The target was a helix-turn-helix DNA binding protein from Marvinvirus.

Target sequence: MGADQYPEFKKITEPVFADVEAIVMMARDRYYLPLKAVERRVAAHLMHRSGMCYQEIAEVMRVRKRSVERYLEHPVPPIYDIDENGQRVSVSIETLTNMSVEVDTIAV

Starting minibinder sequence: MSRREALEELRDEALEEIRELSRNLYEHARIEAARGELSIVEAVRMRRDERQLIYYTNVLIEVEERLRALEAA

Modelled complex:
Amino acid sequence: MGADQYPEFKKITEPVFADVEAIVMMARDRYYLPLKAVERRVAAHLMHRSGMCYQEIAEVMRVRKRSVERYLEHPVPPIYDIDENGQRVSVSIETLTNMSVEVDTIAV
Amino acid sequence: MSRREALEELRDEALEEIRELSRNLYEHARIEAARGELSIVEAVRMRRDERQLIYYTNVLIEVEERLRALEAA
């Protein structure tokens, strides 16, 4: 791509966006919804960090246990969200973990 | 490729994303008007699309400012 020649332009348009709200809903609330591959990998890592075993994760995600094994064998991919001003922000696994395990959520 | 050509590609990509997101948001509005509400999943997806539309609009604005700066130089 032309942007690859100009590092200053890559920052503008090449994020792998993930639906953080959807990921947290699955991981914290154990609510099934369709996720794309990168989102499923992140959700599996979050659920495993919260203490869920592979079989429990597979049941929440409606996938085979083998799929959960594959998700957890790979590092958490870099993901980005979009803040209220429309700006790209990097989302760390630590931030997602805190959102997924907190008892005092803002909205029910 | 030149800086101008790279920026023009980024502009075209942003416009394509904006077009697709606008179509999706129109469909969400049509569904809500017909049913009186969106499902939980539909609402989550709509909020995602709204944020991405703002993001790509900001990309387009930045790219056009950079293109204008190149032409002025």

All structures and binding outcomes described here were predicted by a model, and none was measured.

The first mutant changed arginine 3 to leucine, alanine 6 to isoleucine and glutamate 9 to phenylalanine, all in the binder's first helix. It ranked about level with the starting design, which remained the template for further mutation. Arg3 had formed a salt bridge with target Glu8 and a backbone hydrogen bond to target Tyr6, while Glu9 had bonded to the backbone of target Gly2. The new side chains instead lay against target Met1, Gly2, Tyr6 and Phe9, so added nonpolar contact may have roughly repaid the lost polar bonds.

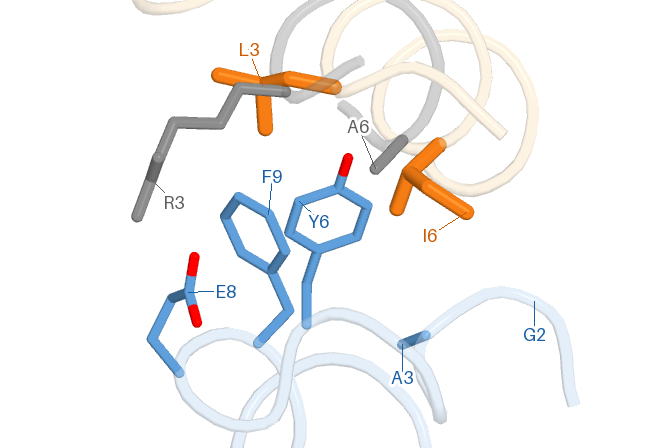
Arginine 3 to leucine and alanine 6 to isoleucine near target Tyr6, Glu8 and Phe9, with old side chains gray, new ones orange and target residues blue. Here and below, any dashes link polar atoms that lie close in one sampled model; a bond that most other predictions lack is treated as absent in the text.

In the second helix, arginine 47 to tyrosine and arginine 48 to tryptophan made predicted binding far weaker. Arg47 had paired with target Glu21, and Arg48 had rested against target Asp19. The mutant could not be placed reliably on the target, but bulky neutral rings were plausibly a poor replacement for positive charges facing an acidic patch.

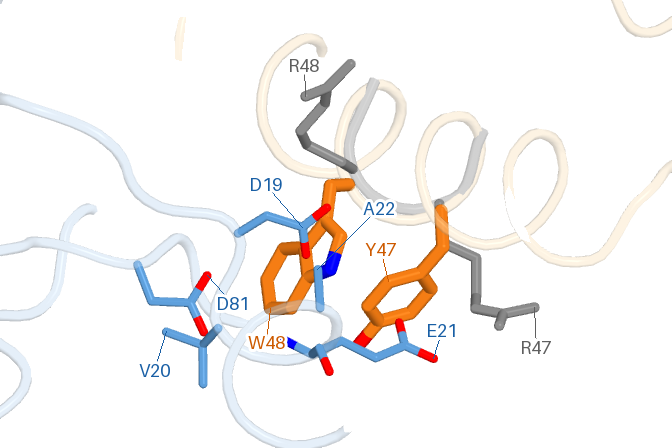
Arginine 47 to tyrosine and arginine 48 to tryptophan, overlaid on the template's pose near target Asp19 and Glu21.

A mutant combining glutamate 9 to glutamine with glutamate 62 to tyrosine ranked far lower. In the template, Glu9 hydrogen-bonded to the backbone of target Gly2, and Glu62, in the second helix, leaned on target Ile12. A tyrosine ring might have crowded that spot, although the mutant's binding geometry was too uncertain to show this.

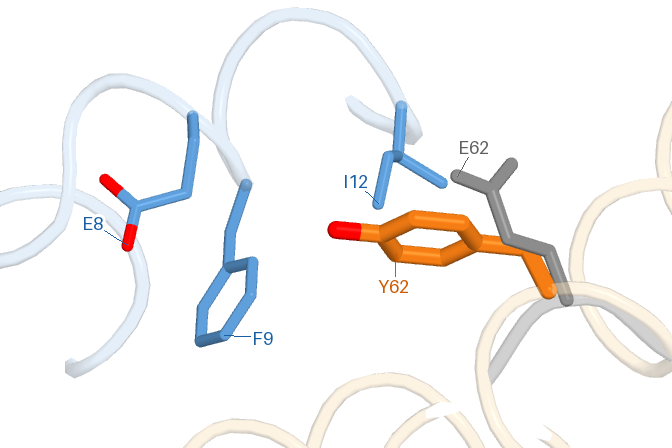
Glutamate 62 to tyrosine, overlaid on the template's pose beside target Glu8, Phe9 and Ile12.

Arginine 3 to leucine was next paired with isoleucine 54 to leucine. This mutant ranked higher and became the template. Leu3 gave up the salt bridge to target Glu8 but kept the backbone bond to target Tyr6, and it settled against both that ring and target Phe9, a natural setting for an aliphatic side chain. In the second helix, Leu54 touched target Asn85 as well as Gly86, and binder Arg51 gained a salt bridge to target Glu21. Either mutation could have supplied the benefit.

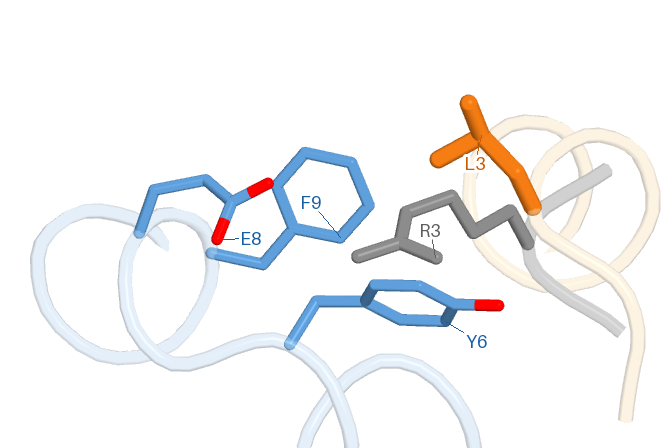
Arginine 3 to leucine beside target Tyr6, Glu8 and Phe9.

With isoleucine 40 to leucine, valine 44 to alanine and leucine 54 to methionine, predicted binding was much weaker. Along the second helix, Ile40 had contacted target Met25 and Tyr31, Val44 had covered target Glu21, Ala22 and Met25, and Leu54 had met target Asn85 and Gly86. No dependable arrangement emerged for the mutant. Since all the replacements were nonpolar, the loss suggested that size and shape mattered at one or more of these sites.

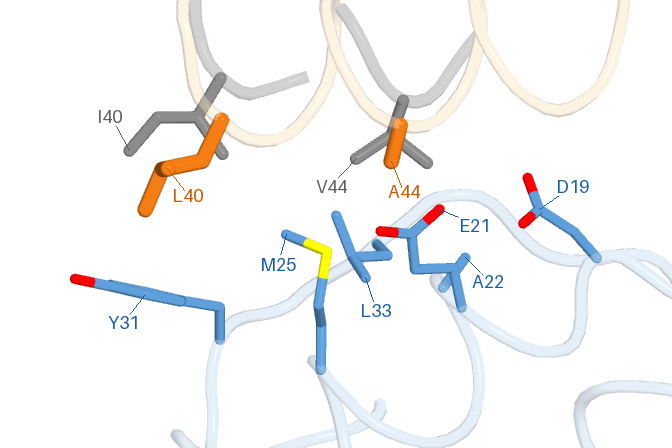
Isoleucine 40 to leucine and valine 44 to alanine among target Glu21, Ala22, Met25 and Tyr31.

Changing arginine 45 to glutamine and arginine 66 to glutamine left the ranking essentially unchanged, and the template was kept. Arg45 had made a salt bridge with target Asp19 and a hydrogen bond to the backbone of target Pro34, while Arg66 had lain on target Phe9. The glutamines only grazed the proline and the phenylalanine. Binder Arg51 meanwhile left target Glu21 and gained contacts at target Ile82 and Asp83, so the replaced arginines were either dispensable or compensated for.

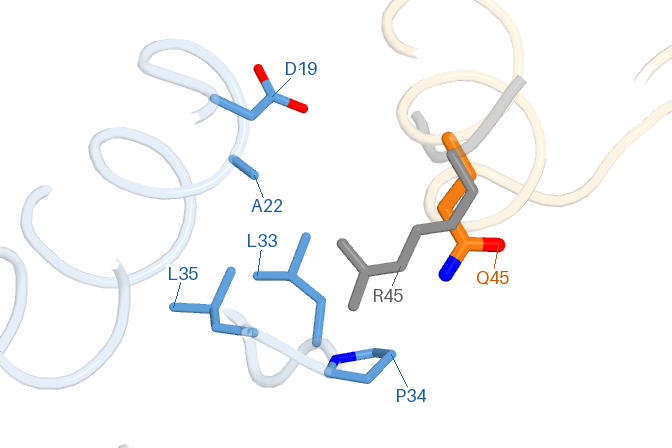
Arginine 45 to glutamine near target Asp19, Leu33 and Pro34.

Glutamine 52 to histidine, together with arginine 66 to glutamine, gave stronger predicted binding, and both mutations were carried forward. In the middle of the second helix, Gln52 had touched only target Ile82, whereas His52 also reached target Phe17. Binder Arg51 gained a hydrogen bond to the backbone of target Ile82, and Gln66 again just brushed target Phe9. A flat imidazole meeting two hydrophobic side chains was the likelier source of the gain, though it was not tested alone.

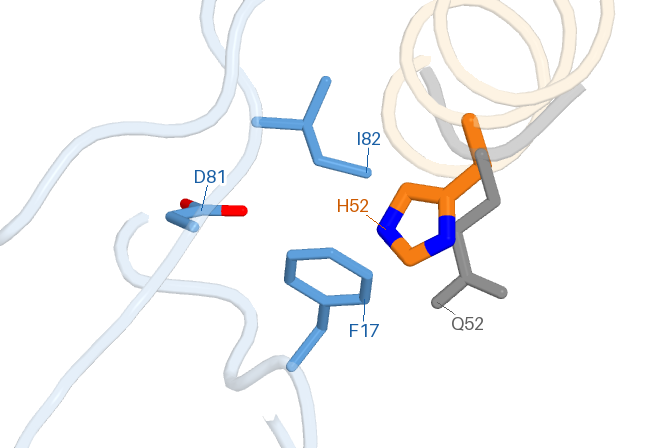
Glutamine 52 to histidine beside target Phe17, Asp81 and Ile82.

The mutant bearing leucine 10 to isoleucine and glutamate 37 to serine ranked about the same as the template and was set aside. In the first helix, Ile10 kept leucine's contact with target Phe9 but lost the one with target Ile12. Position 37, in the binder's loop, had no lasting contact with either side chain, consistent with the small effect.

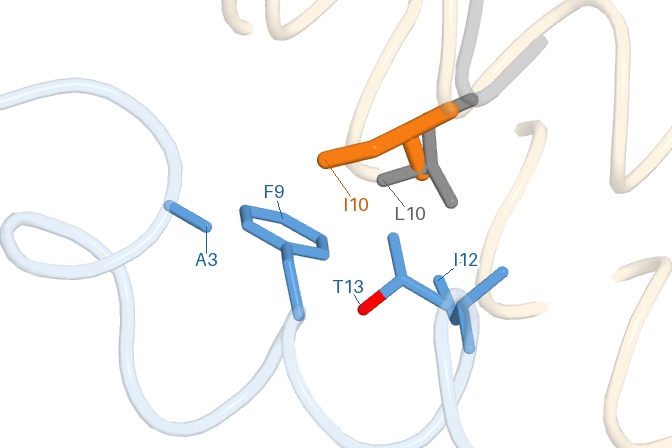
Leucine 10 to isoleucine near target Phe9, Ile12 and Thr13.

Tyrosine 55 to valine and tyrosine 56 to leucine sent the design far lower in rank. Tyr55 had spanned target Phe17 and Ile82, while Tyr56 had only skimmed the former. The model found no convincing placement for the mutant. Valine was probably too short to cover the same hydrophobic surface, although the neighboring mutation may also have contributed.

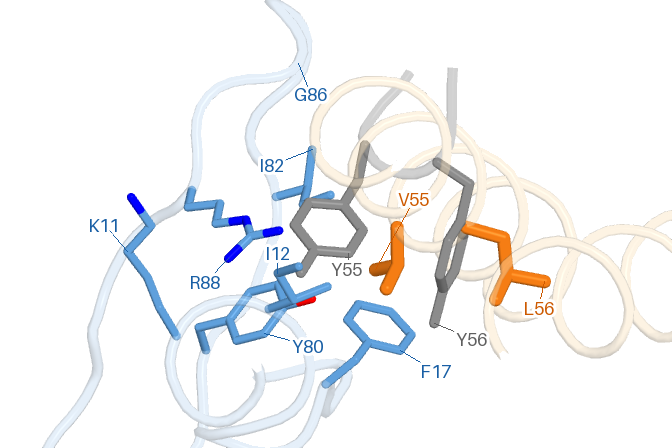
Tyrosine 55 to valine and tyrosine 56 to leucine near target Ile12, Phe17 and Ile82.

After leucine 3 to isoleucine, arginine 47 to histidine and arginine 51 to lysine, predicted binding was weaker. Ile3 preserved leucine's contacts, but His47 offered target Glu21 a hydrogen bond in place of a salt bridge. Arg51 had paired with target Asp19 and Asp81, bonded to the backbone of target Ile82 and lain along target residues 82 to 84. Lys51 retained only the bridge to Asp81 and the packing against Ile82. Charge alone apparently could not replace a guanidinium group, which can donate hydrogen bonds across a broad, flat edge.

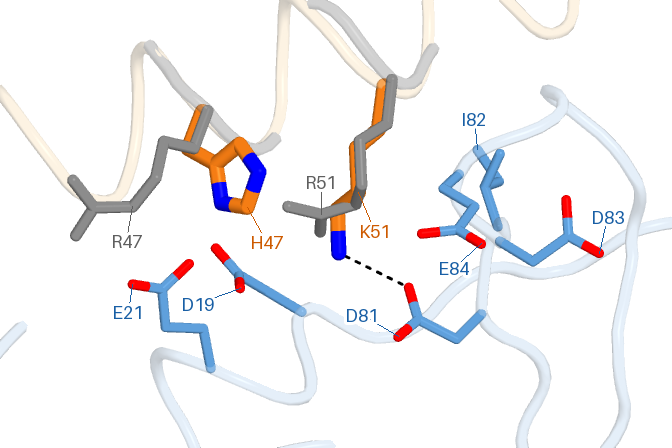
Arginine 47 to histidine and arginine 51 to lysine among target Asp19, Glu21, Asp81 and Ile82.

Glutamate 9 to threonine with tyrosine 55 to tryptophan ranked lower. The shorter Thr9 lost glutamate's hydrogen bonds to the backbone of target Gly2 and Ala3. Trp55 still covered target Phe17 and Ile82 and extended to target Ile12 and Arg88. Either the larger ring fitted less well despite its reach, or its gains failed to offset the loss in the first helix.

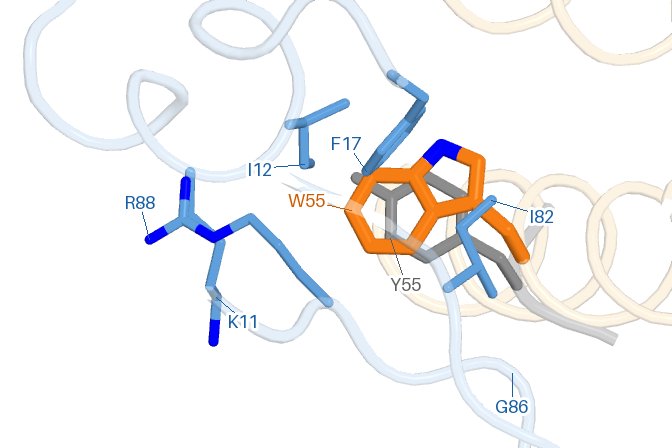
Tyrosine 55 to tryptophan among target Ile12, Phe17, Ile82 and Arg88.

Another mutant carried arginine 45 to phenylalanine, leucine 54 to phenylalanine and tyrosine 56 to methionine. Its predicted binding was far weaker. Phe45 touched target Pro34 but could not form arginine's hydrogen bond, Phe54 spread across target Glu84, Asn85 and Gly86, and Met56 made no persistent contact. Binder Val44 also parted from target Glu21, and binder His52 from target Phe17, suggesting that the mutations had disturbed the seating of the second helix.

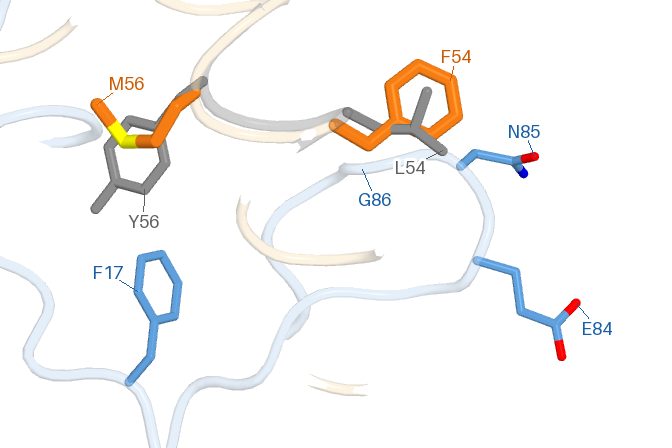
Leucine 54 to phenylalanine and tyrosine 56 to methionine near target Phe17, Glu84, Asn85 and Gly86.

Leucine 7 to phenylalanine, leucine 54 to glutamate and tyrosine 55 to histidine together ranked much lower. Leu7 had rested on target Phe9, Leu54 on target Gly86, and Tyr55 on target Phe17 and Ile82. The new contacts could not be assigned with confidence. Glu54 may have brought an unwelcome negative charge to an acidic target loop, while His55 would have offered less nonpolar surface than tyrosine.

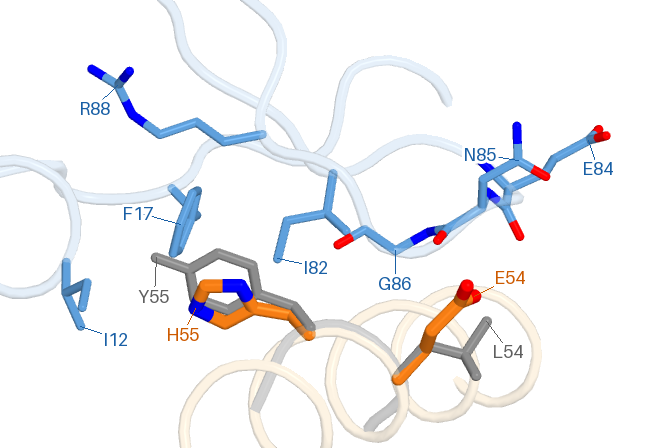
Leucine 54 to glutamate and tyrosine 55 to histidine, overlaid on the template's pose near target Phe17, Ile82, Glu84 and Gly86.

When glutamate 13 to methionine was joined by arginine 48 to leucine and arginine 51 to isoleucine, predicted binding became far weaker. Glu13 had scarcely reached target Met1, but Arg48 had lain against target Asp19, and Arg51 had linked that aspartate to target Asp81. The modelled complex was unreliable. Removing positive partners from this cluster of carboxylates was the most plausible cause.

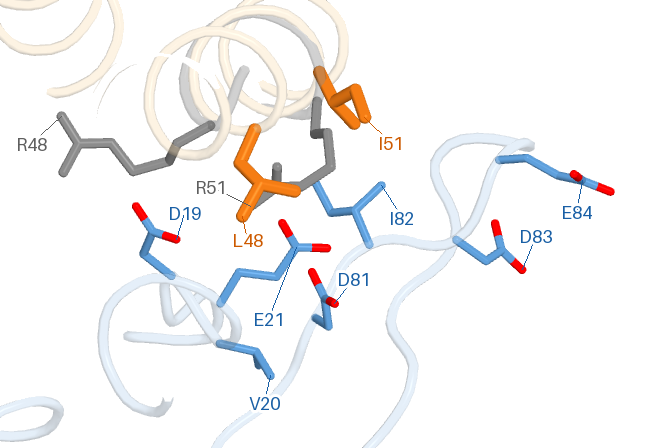
Arginine 48 to leucine and arginine 51 to isoleucine among target Asp19, Glu21, Asp81 and Ile82.

The combination of leucine 10 to isoleucine, glutamate 13 to valine and histidine 28 to tyrosine, all in the first helix, ranked higher and became the template. Val13 rested on target Thr13, where glutamate had hardly engaged the target, and Ile10 added target Tyr6 to leucine's contacts with target Phe9 and Ile12. Nearby, binder Met1 reached target Phe9 as Leu3 and Leu7 left it, and Leu3 gained a backbone hydrogen bond to target Gln5. Because Ile10 had brought no gain in an earlier pairing, Val13 may have helped reseat the helix. Position 28 made no stable target contact before or after, so the contacts could not explain any contribution from it.

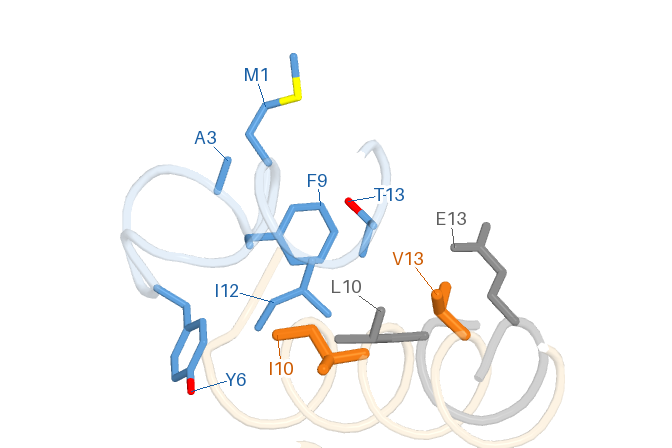
Leucine 10 to isoleucine and glutamate 13 to valine beside target Tyr6, Phe9, Ile12 and Thr13.

Alanine 6 to glycine and arginine 47 to asparagine produced much weaker predicted binding. Ala6 had fitted against target Gly2 and Phe9, and glycine, which also tends to destabilize helices, lost both contacts. The short, neutral Asn47 barely reached target Glu21, arginine's former salt-bridge partner. Both helices thus lost a hold, and the costs could not be separated.

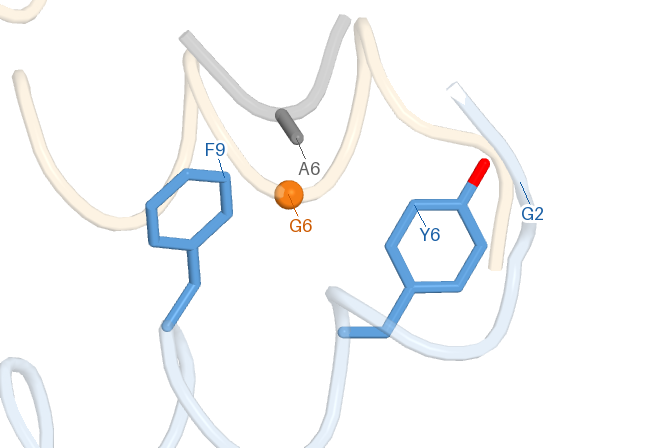
Alanine 6 to glycine near target Gly2, Tyr6 and Phe9.

With isoleucine 10 to tryptophan and histidine 52 to valine, the mutant ranked far lower. Trp10 stayed on target Phe9 and Ile12 but traded target Tyr6 for Glu8, and neighboring contacts gained with the template disappeared, perhaps because the indole was too bulky. Val52 kept target Ile82 but fell short of target Phe17. Binder Arg48 also came close to the like-charged target Lys36, and a restored salt bridge from binder Arg45 to target Asp19 did not rescue the mutant.

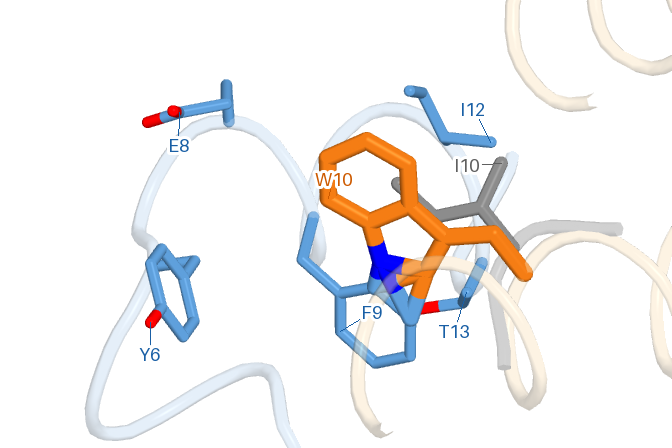
Isoleucine 10 to tryptophan among target Tyr6, Glu8, Phe9 and Ile12.

The best design overall ranked far higher than the start and had a confidently predicted interface. It carried arginine 3 to leucine, leucine 10 to isoleucine, glutamate 13 to valine, histidine 28 to tyrosine, glutamine 52 to histidine, isoleucine 54 to leucine and arginine 66 to glutamine.

Final sequence: MSLREALEEIRDVALEEIRELSRNLYEYARIEAARGELSIVEAVRMRRDERHLLYYTNVLIEVEEQLRALEAA

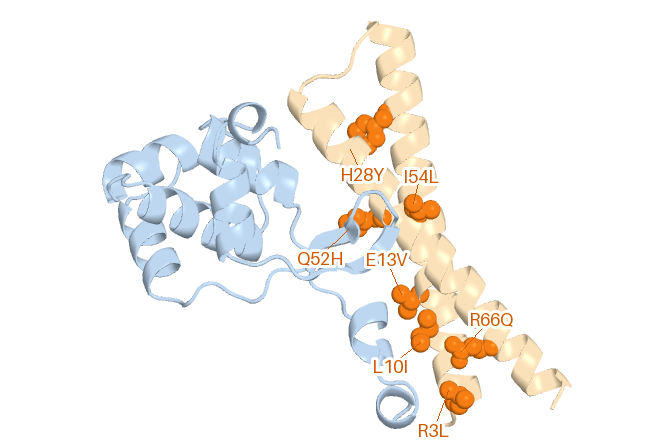
The final complex, with the target pale blue, the binder pale orange and side chains that differ from the start shown as orange spheres.

Because mutations were always made in groups, the preferences of single positions remained inferences. On the binder's first helix, the predictions favored small to medium nonpolar side chains, with Leu3, Ala6, Leu7, Ile10 and Val13 covering the target surface around Tyr6, Phe9, Ile12 and Thr13. On the second helix, they favored keeping the branched Ile40 and Val44 against target Met25, the rings of His52 and Tyr55 over target Phe17 and Ile82, and Leu54 beside target Gly86. They also favored arginines at binder positions 47, 48 and 51 facing target Asp19, Glu21 and Asp81, whereas those at 45 and 66 could give way to glutamine. The changes to avoid were those found in mutants with weaker predicted binding: replacing the central arginines, even with lysine at 51, shrinking binder positions 6, 44, 52 or 55, putting tryptophan at 10 or 55, and placing an acid or a large ring at 54.